Recognition of a Tle cognate immunity protein by a minibinder

A binder for this site must cover exposed methionine and isoleucine side chains while accommodating the arginines, histidines and acidic groups around them. The surface, made of helix, strands and loops, belongs to the Tle cognate immunity protein 4 C-terminal domain-containing protein from Sphingomonadaceae.

Target sequence: MAPDGTTLVHVASGLRFPEEFEGFTRLRERAFDPGGEYIAIGYDRPLGTGDDRIVVRMAVVHIDQMPPRDHYMIMRQATMSHFAAPTIVSEGPATIPTNRRLKAYRGTFTGYRDGKPWRSSLTTVDYGYWSGRMTAAYPESEAAEAEKYLGVLLAEIRAQRPKAPKR

Starting minibinder, 70 residues: SEEEEDENDLFGSNRQWRSMERLFDLFAQNKGLVLRPLPGGKYSLRDSDGEEVIFSEDVAKALKRILARQ

Here is the predicted structure of the unmutated complex.
């Protein structure tokens, strides 16, 4: 990861993560290895007029030949573990509207946190060399706004095509 | 702890989440992976540093499919 002004760049893939975007603020990034083969980036955004927020965590990882369903199944239980009484609302193959050739898998979940109903989602994408993962969680009472702005953030990130590192 | 700027405590502070997130570090570093069955339908994976990750049978099935492709 390297800075470019206030933007953070994943050098290995060329992905760019702005510090602020449409009310989202970038959270602390993590690199899991010295070569940049696995990174995670967080975002959050206020919802409504109270203290509610949508929380997003994205990851980019190189694992050769990782189908998005296998990636999803590995992370599903962990994603659901944040909630009391978690339930799968839907799961299955997904389409990335900006590139319908990409294979993806998505699940949506409900549960409870601090006695309040919450929603979350997990999406995995096969970009070829890179695999992508996105998780999001938000209070159900703010779901319409949360899902709107999640779509805006994902459109920004997914408009970028992660590229294989140079040889 | 000092990782409380992991401001998305929802994901980054959850122990199960961190354990599963770490499995991808093992794959990304292309380390040798050996799944060990445990009682109760669980499995463990230990890296060369001795760190243990425990997970369910469903996760183990997905991991085994990926490993077979390596």
């Amino acid at each position: 990861m390297a800075p470019d002004g206030t933007t953070l760049v994943h050098v290995a893939s060329g992905l760019r993560f702005p510090e602020e975007f449409e009310g989202f603020t970038r959270l602390r990034e993590r690199a899991f290895d010295p070569g940049g083969e696995y990174i995670a980036i967080g975002y959050d955004r206020p919802l409504g007029t109270g203290d509610d927020r949508i929380v997003v965590r994205m990851a980019v990882v190189h694992i050769d030949q990782m189908p998005p369903r296998d990636h999803y199944m590995i992370m599903r239980q962990a994603t659901m573990s944040h909630f009391a009484a978690p339930t799968i609302v839907s799961e299955g193959p997904a389409t990335i509207p900006t590139n319908r050739r990409l294979k993806a898998y998505r699940g949506t979940f409900t549960g409870y946190r601090d006695g309040k109903p919450w929603r979350s989602s997990l999406t995995t994408v096969d970009y070829g060399y890179w695999s992508g993962r996105m998780t999001a969680a938000y209070p159900e009472s703010e779901a319409a706004e949360a899902e709107k702005y999640l779509g805006v953030l994902l459109a920004e990130i997914r408009a970028q095509r992660p590229k294989a590192p140079k040889r | 702890s000092e990782e409380e700027e992991d401001e998305n405590d929802l994901f980054g502070s959850n122990r199960q989440w961190r354990s599963m997130e770490r499995l991808f570090d093992l794959f990304a570093q292309n380390k040798g992976l050996v799944l060990r069955p445990l009682p109760g339908g669980k499995y463990s994976l230990r890296d060369s540093d001795g760190e243990e990750v425990i997970f369910s049978e469903d996760v183990a099935k997905a991991l085994k499919r990926i490993l077979a492709r390596q």

All structures and binding outcomes here are computational estimates, and none has been measured. Each design is made from, and compared with, the best so far, called the incumbent. Mutations are always in the binder.

The first design changes Asn8 to Tyr and Asp25 to Trp. Asn8 touches target Leu27, and Asp25 lies against target Phe32 and Tyr38. When both go in, predicted affinity holds, and the start remains the incumbent. Tyr8 has no steady partner, while Trp25 meets target Asp33, Glu37 and Tyr38, so gains and losses may cancel.

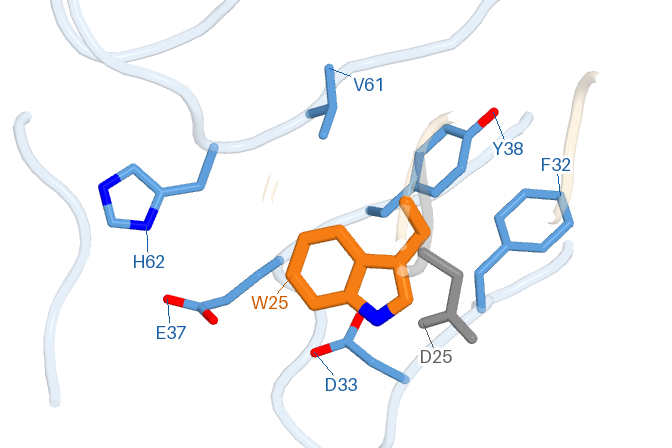
Asp25 to Trp near target Phe32, Asp33, Glu37 and Tyr38, with the old side chain gray, the new orange and the target blue. Each close-up shows one of several predicted models, with close polar atoms joined by dashes; a bond that most other predictions lack is treated as absent in the text.

Met20 to Trp alters a contact with target Ile74, Met75 and Ala78, while Glu21 to Leu removes a salt bridge to target Arg57. The pair greatly weakens predicted affinity. No reliable pose emerges, and either crowding or the lost charge could be responsible.

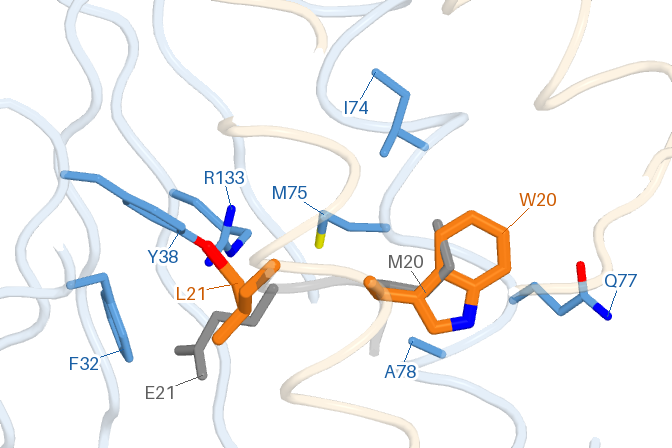
Met20 to Trp and Glu21 to Leu, with target Phe32, Tyr38, Ile74 and Met75.

Glu7 to Tyr, at a position without a steady partner, accompanies Glu21 to Leu, again at the bridge to target Arg57. The computed effect on binding is a large reduction. The binder cannot be placed with confidence, and suspicion falls on the shared loss of Glu21.

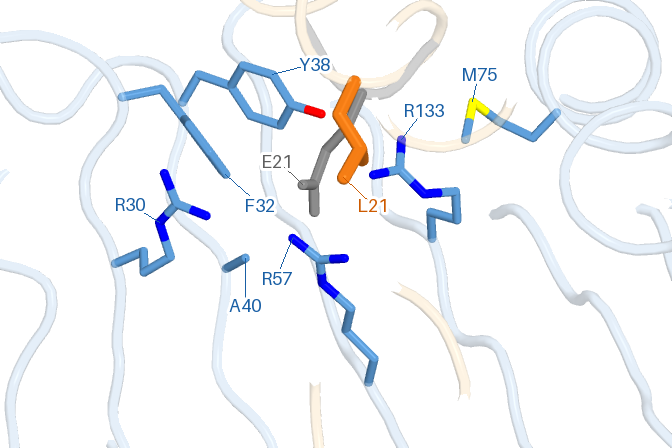
Glu21 to Leu, with target Arg30, Phe32 and Arg57.

Phe24 to Leu and Phe27 to Leu lie in the binder's second helix. Phe24 sits among target Tyr38, Val61, Ile63, Met66, His71, Ile74 and Met75, and Phe27 touches target Ile63. With both leucines, predicted affinity rises sharply, and this design becomes the incumbent. Leu24 keeps those neighbors except Val61 and Met66, and Leu27 still meets Ile63. Smaller aliphatic groups may fit with less strain, although neither mutation is tested alone.

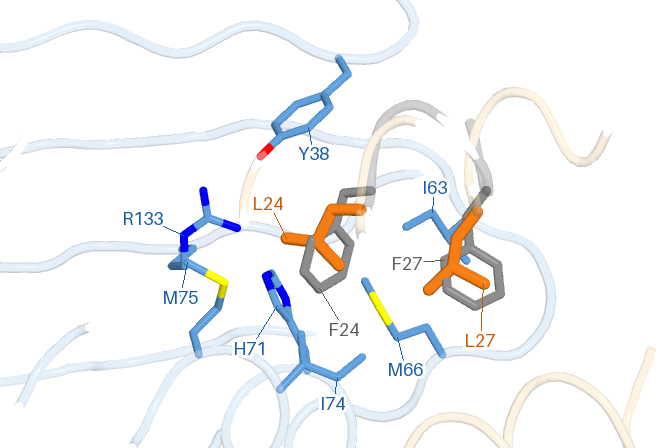
Phe24 to Leu and Phe27 to Leu, with target Tyr38, Ile63, Ile74 and Met75.

Leu24 to Gln and Leu27 to Ile revisit that largely nonpolar patch around target Ile63. They weaken predicted affinity. Gln24 hydrogen-bonds to target His71 and Arg133 but leaves Ile63 and Ile74, while Ile27 retains its contact. The new bonds probably fail to repay the burial of an amide.

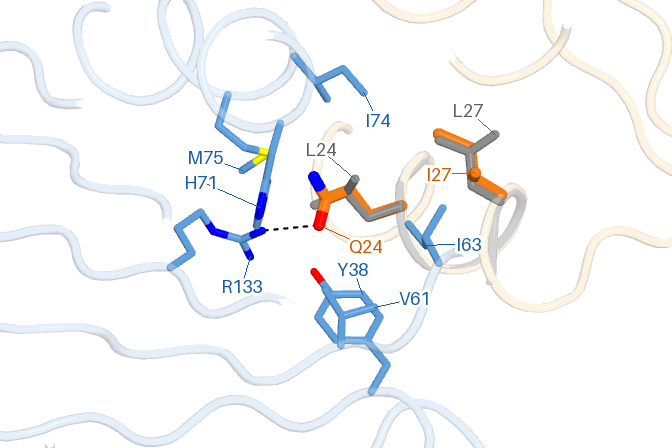
Leu24 to Gln and Leu27 to Ile, with target Ile63, His71 and Arg133.

Glu5 to Ala trims a residue that grazes target Arg28, and Trp17 to His replaces a ring lodged among target Arg57, Met75, Ala78, Thr79, His82 and Thr135. The modelled effect is a reduction in binding. Ala5 still grazes Arg28, but His17 reaches only Met75 and Ala78, probably leaving the pocket underfilled.

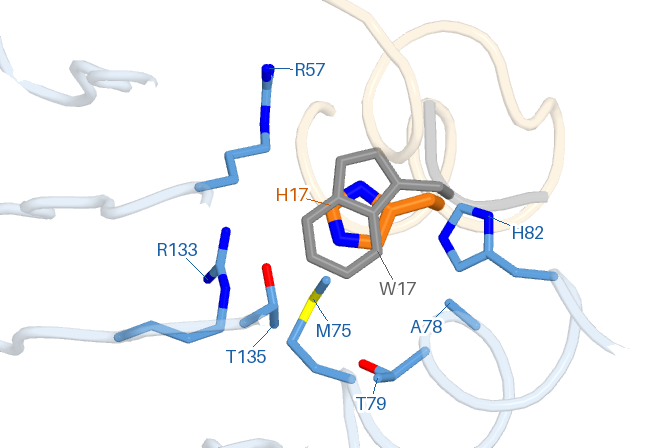
Trp17 to His, with target Met75, Ala78, His82 and Thr135.

Asp9 to Ser and Gln29 to Lys are peripheral: Asp9 has no steady contact, and Gln29 brushes target Asp33. When they are introduced, expected affinity holds, and neither is kept. Ser9 only skims target Arg57 and Lys29 skims Asp33, so little appears to be at stake.

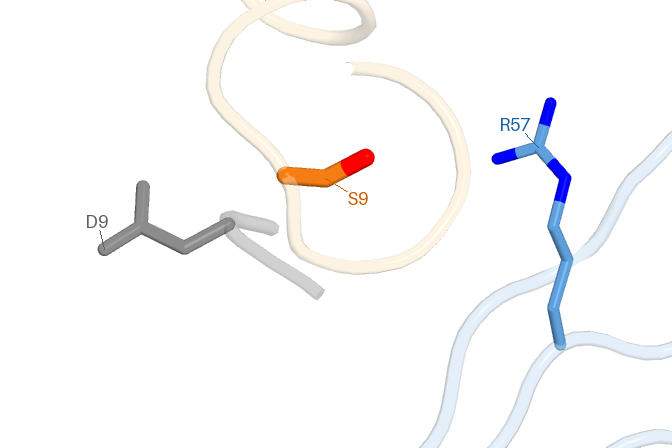
Asp9 to Ser beside target Arg57.

Gln16 to His comes with Asp25 to Ile. Gln16 touches target Ala78 and hydrogen-bonds to Ser81, while Asp25 rests on target Phe32 and Tyr38. The combination severely weakens predicted affinity. Without a trustworthy pose, contacts cannot explain the loss.

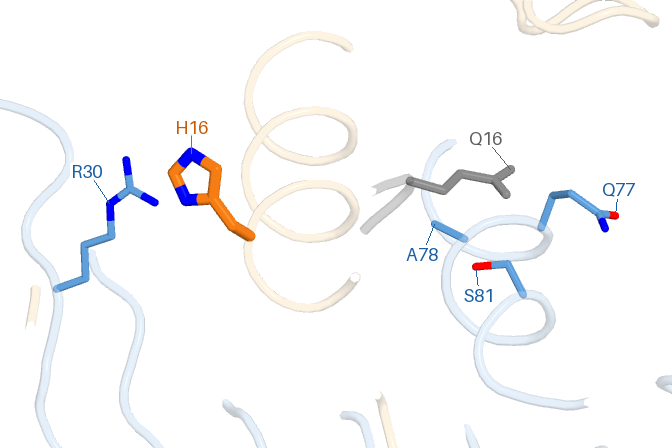
Gln16 to His, laid onto the earlier design's pose, near target Ala78 and Ser81.

Glu5 to Trp, at the fringe by target Arg28, joins Glu21 to Leu, which removes the carboxylate paired with target Arg57. Against the incumbent, the predicted effect is a large reduction. Trp5 reaches both arginines and Leu21 meets target Phe32 and Tyr38, but binder Phe11 loses target Val55 and Arg57. Added packing apparently cannot replace the salt bridge.

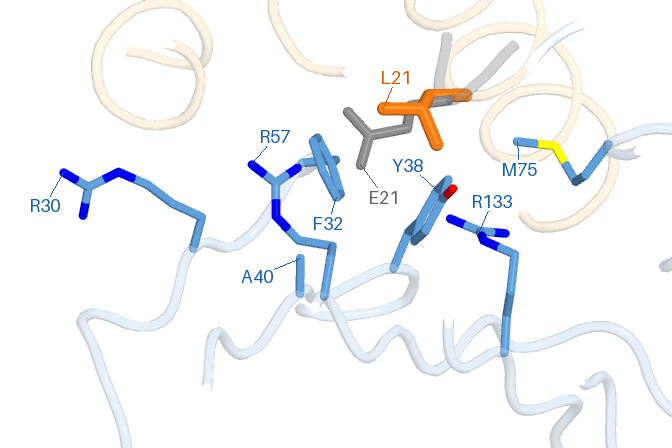
Glu21 to Leu, with target Phe32, Tyr38 and Arg57.

Asn14 to Leu removes a hydrogen bond to target Ser81, and Ile66 to Gln alters packing against target Met66 and Asp70. With these in place, predicted affinity falls steeply. Leu14 touches target Ser81 and His82, Gln66 hydrogen-bonds to Asp70, and binder Gln70 releases target Asp64. The lost bond at position 14 or a loosened third helix could contribute.

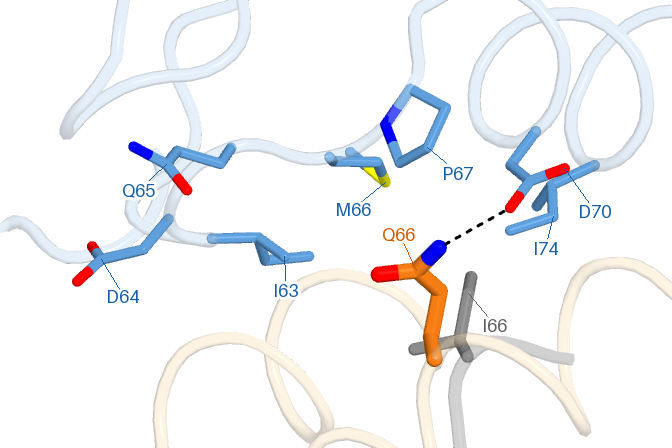
Ile66 to Gln, with target Asp64, Met66 and Asp70.

Asn14 to Leu recurs with Trp17 to Ser, changing both the partner of target Ser81 and the ring between target Met75 and His82. This weakens computed affinity. Leu14 packs as before, and Ser17 hydrogen-bonds to target His82 and the Ala78 backbone, perhaps partly compensating for the missing indole.

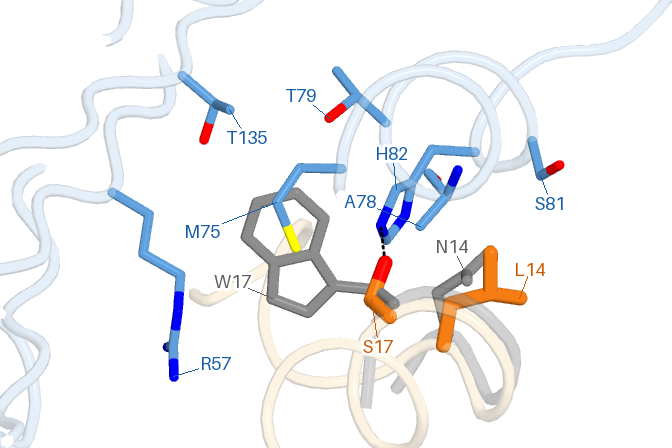
Trp17 to Ser and Asn14 to Leu, with target Ala78, Ser81 and His82.

Trp17 to Phe changes the same pocket residue, and Asp25 to Asn neutralizes the neighbor of target Phe32 and Tyr38. The effect on modelled binding is a large reduction. Phe17 loses target Arg57, Thr79 and Thr135, Asn25 loses Phe32, and binder Leu24 slips from target Ile63 and His71. The disturbance seems to extend along the helix.

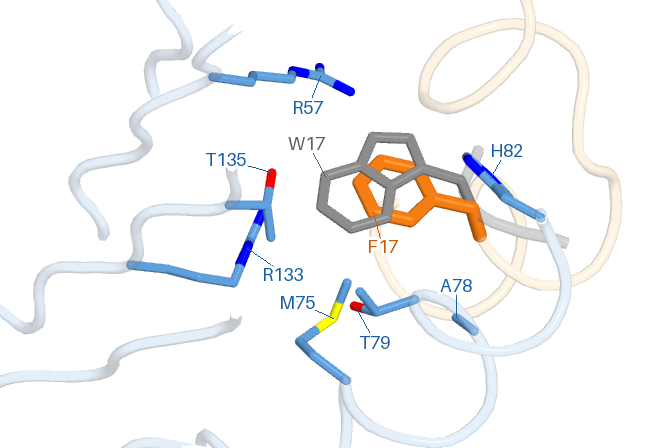
Trp17 to Phe, with target Arg57, Met75, Thr79 and His82.

Glu21 to Ile and Asp25 to Leu replace the acids beside target Phe32, including the one bridging to Arg57. When both become hydrocarbon, predicted affinity drops sharply. No dependable pose results, though lost charge complementarity is a plausible cause.

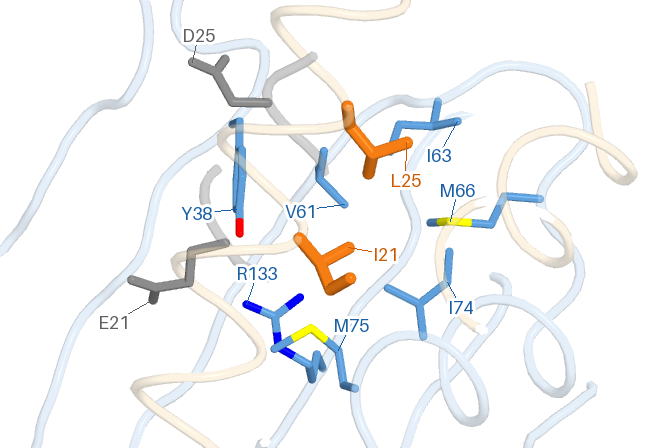
Glu21 to Ile and Asp25 to Leu, laid onto the earlier design's pose, with target Tyr38, Met75 and Arg133.

Arg65 to Ser removes a salt bridge to target Asp70, and Gln70 to Met removes a hydrogen bond to the target's Asp64 backbone. They leave predicted affinity about as it is and are not retained. Ser65 hydrogen-bonds to Asp70, while Met70 disengages. Relief of repulsion from target Arg69 may offset the losses.

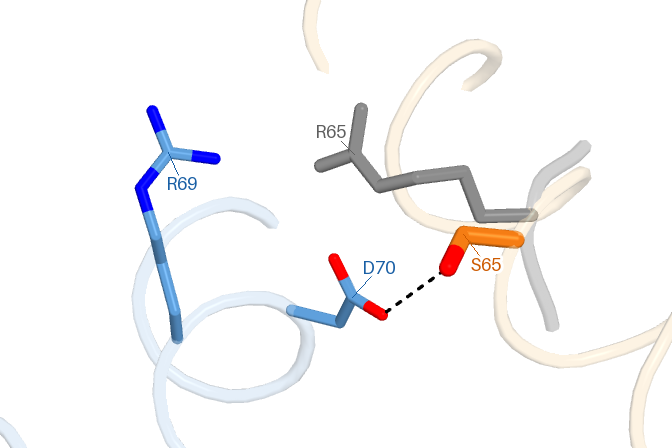
Arg65 to Ser, with target Arg69 and Asp70.

Trp17 to Ile takes the indole from its pocket by target His82, while Val59 to Phe enlarges a residue touching target Ile74. The expected effect is a large reduction in binding. Ile17 touches only target Ala78, and Phe59 adds target Met73. The vacated pocket is a likely cause, though Phe59 may share the blame.

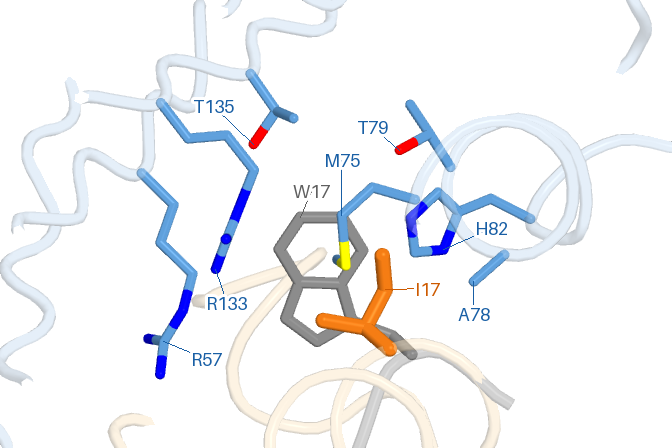
Trp17 to Ile, with target Met75, Ala78 and His82.

Asp58 to Glu lengthens an acid paired with target Arg76, and Leu63 to Val shortens a residue with no steady contact in the incumbent. When both are made, predicted affinity rises, giving a new incumbent. Glu58 keeps the bridge and also lies against target Met73, Val63 grazes target Ile74, and binder Glu3 pairs with target Arg30. The longer reach of glutamate may help, but its share is not isolated.

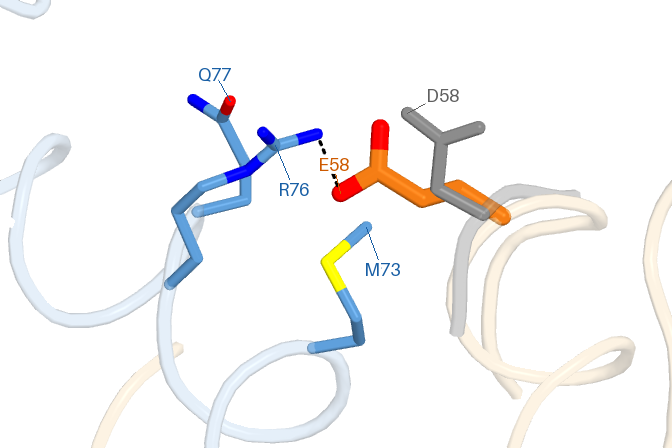
Asp58 to Glu, with target Met73 and Arg76.

Asp9 to Ser comes with Asn14 to Ser. Asp9 now touches target Leu27 and pairs with Arg57, and Asn14 hydrogen-bonds to target Ser81. The mutations leave computed affinity essentially unchanged, and the incumbent stays. Ser9 loses its contacts, which suggests they are dispensable, while Ser14 preserves the hydrogen bond.

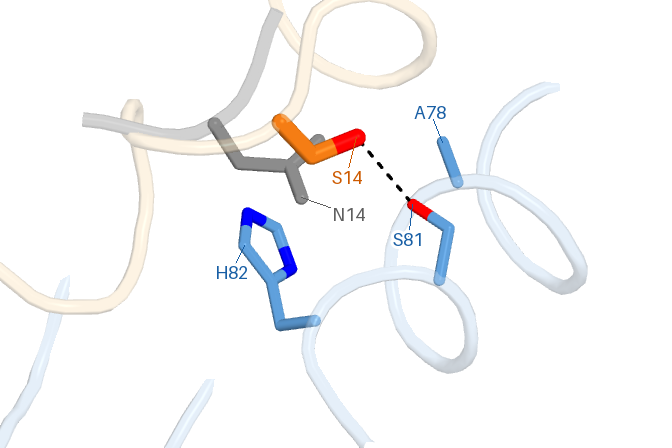
Asn14 to Ser, with target Ser81 and His82.

Leu27 to Met and Val63 to Ile vary residues that respectively touch target Ile63 and graze target Ile74. Their predicted effect is neutral, and neither is carried forward. Met27 keeps its partner and binder Ile63 settles against Ile74, suggesting some tolerance among nonaromatic hydrophobic groups.

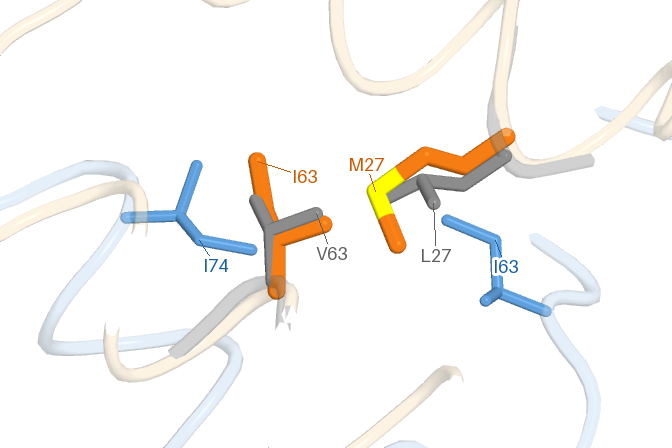
Leu27 to Met and Val63 to Ile, with target Ile63 and Ile74.

Met20 to Asp replaces a contact with target Met75 and Ala78, and Val63 to Tyr enlarges the residue skirting target Ile74. With both present, predicted affinity falls greatly. Asp20 retains only Met75, and Tyr63 still makes scant contact. A charge against nonpolar surface is probably costly, although the tyrosine may also disturb the binder.

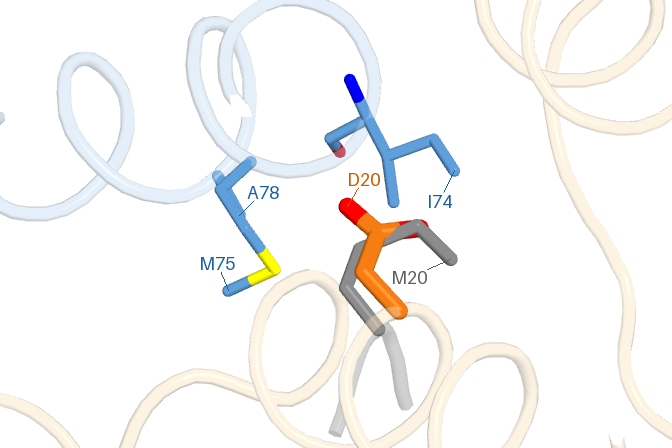
Met20 to Asp, with target Ile74, Met75 and Ala78.

The best design carries Phe24 to Leu, Phe27 to Leu, Asp58 to Glu and Leu63 to Val. It is predicted to bind far better than the start, with a confidently modelled interface.

Final sequence: SEEEEDENDLFGSNRQWRSMERLLDLLAQNKGLVLRPLPGGKYSLRDSDGEEVIFSEEVAKAVKRILARQ

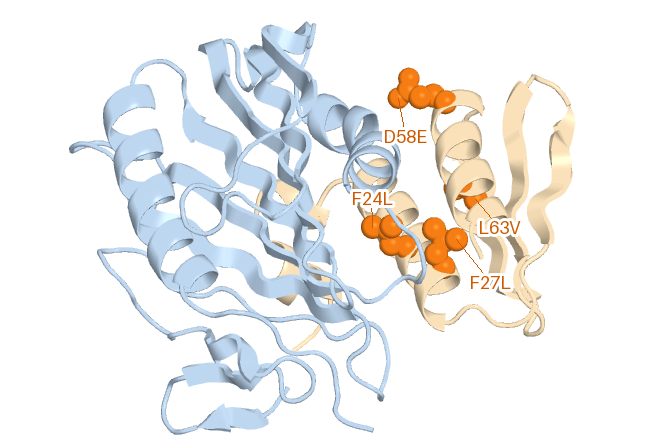
The final complex, with the target pale blue, the binder pale orange and side chains that differ from the start as orange spheres.

The predictions favor an interface centered on the binder's second helix: Trp17 filling the pocket by target His82, Met20 against target Met75, Glu21 paired with target Arg57, and leucines at 24 and 27 beside target Ile63. Binder Leu10 and Phe11 add nonpolar packing but are never varied. On the flanks, the models favor a small hydrogen-bonding residue at 14, Glu58 reaching target Arg76, Val or Ile at 63, and a nonpolar Ile66.

Binder positions 9, 29, 65 and 70 tolerate the substitutions tried. The changes to avoid, by these predictions, are shrinking Trp17, making Glu21 hydrophobic, putting bulk or charge at 20, and placing polar groups at 24 or 66. Because the mutations come in pairs, these preferences are inferences, firmest at positions 17 and 21, where losses recur with different accompanying mutations.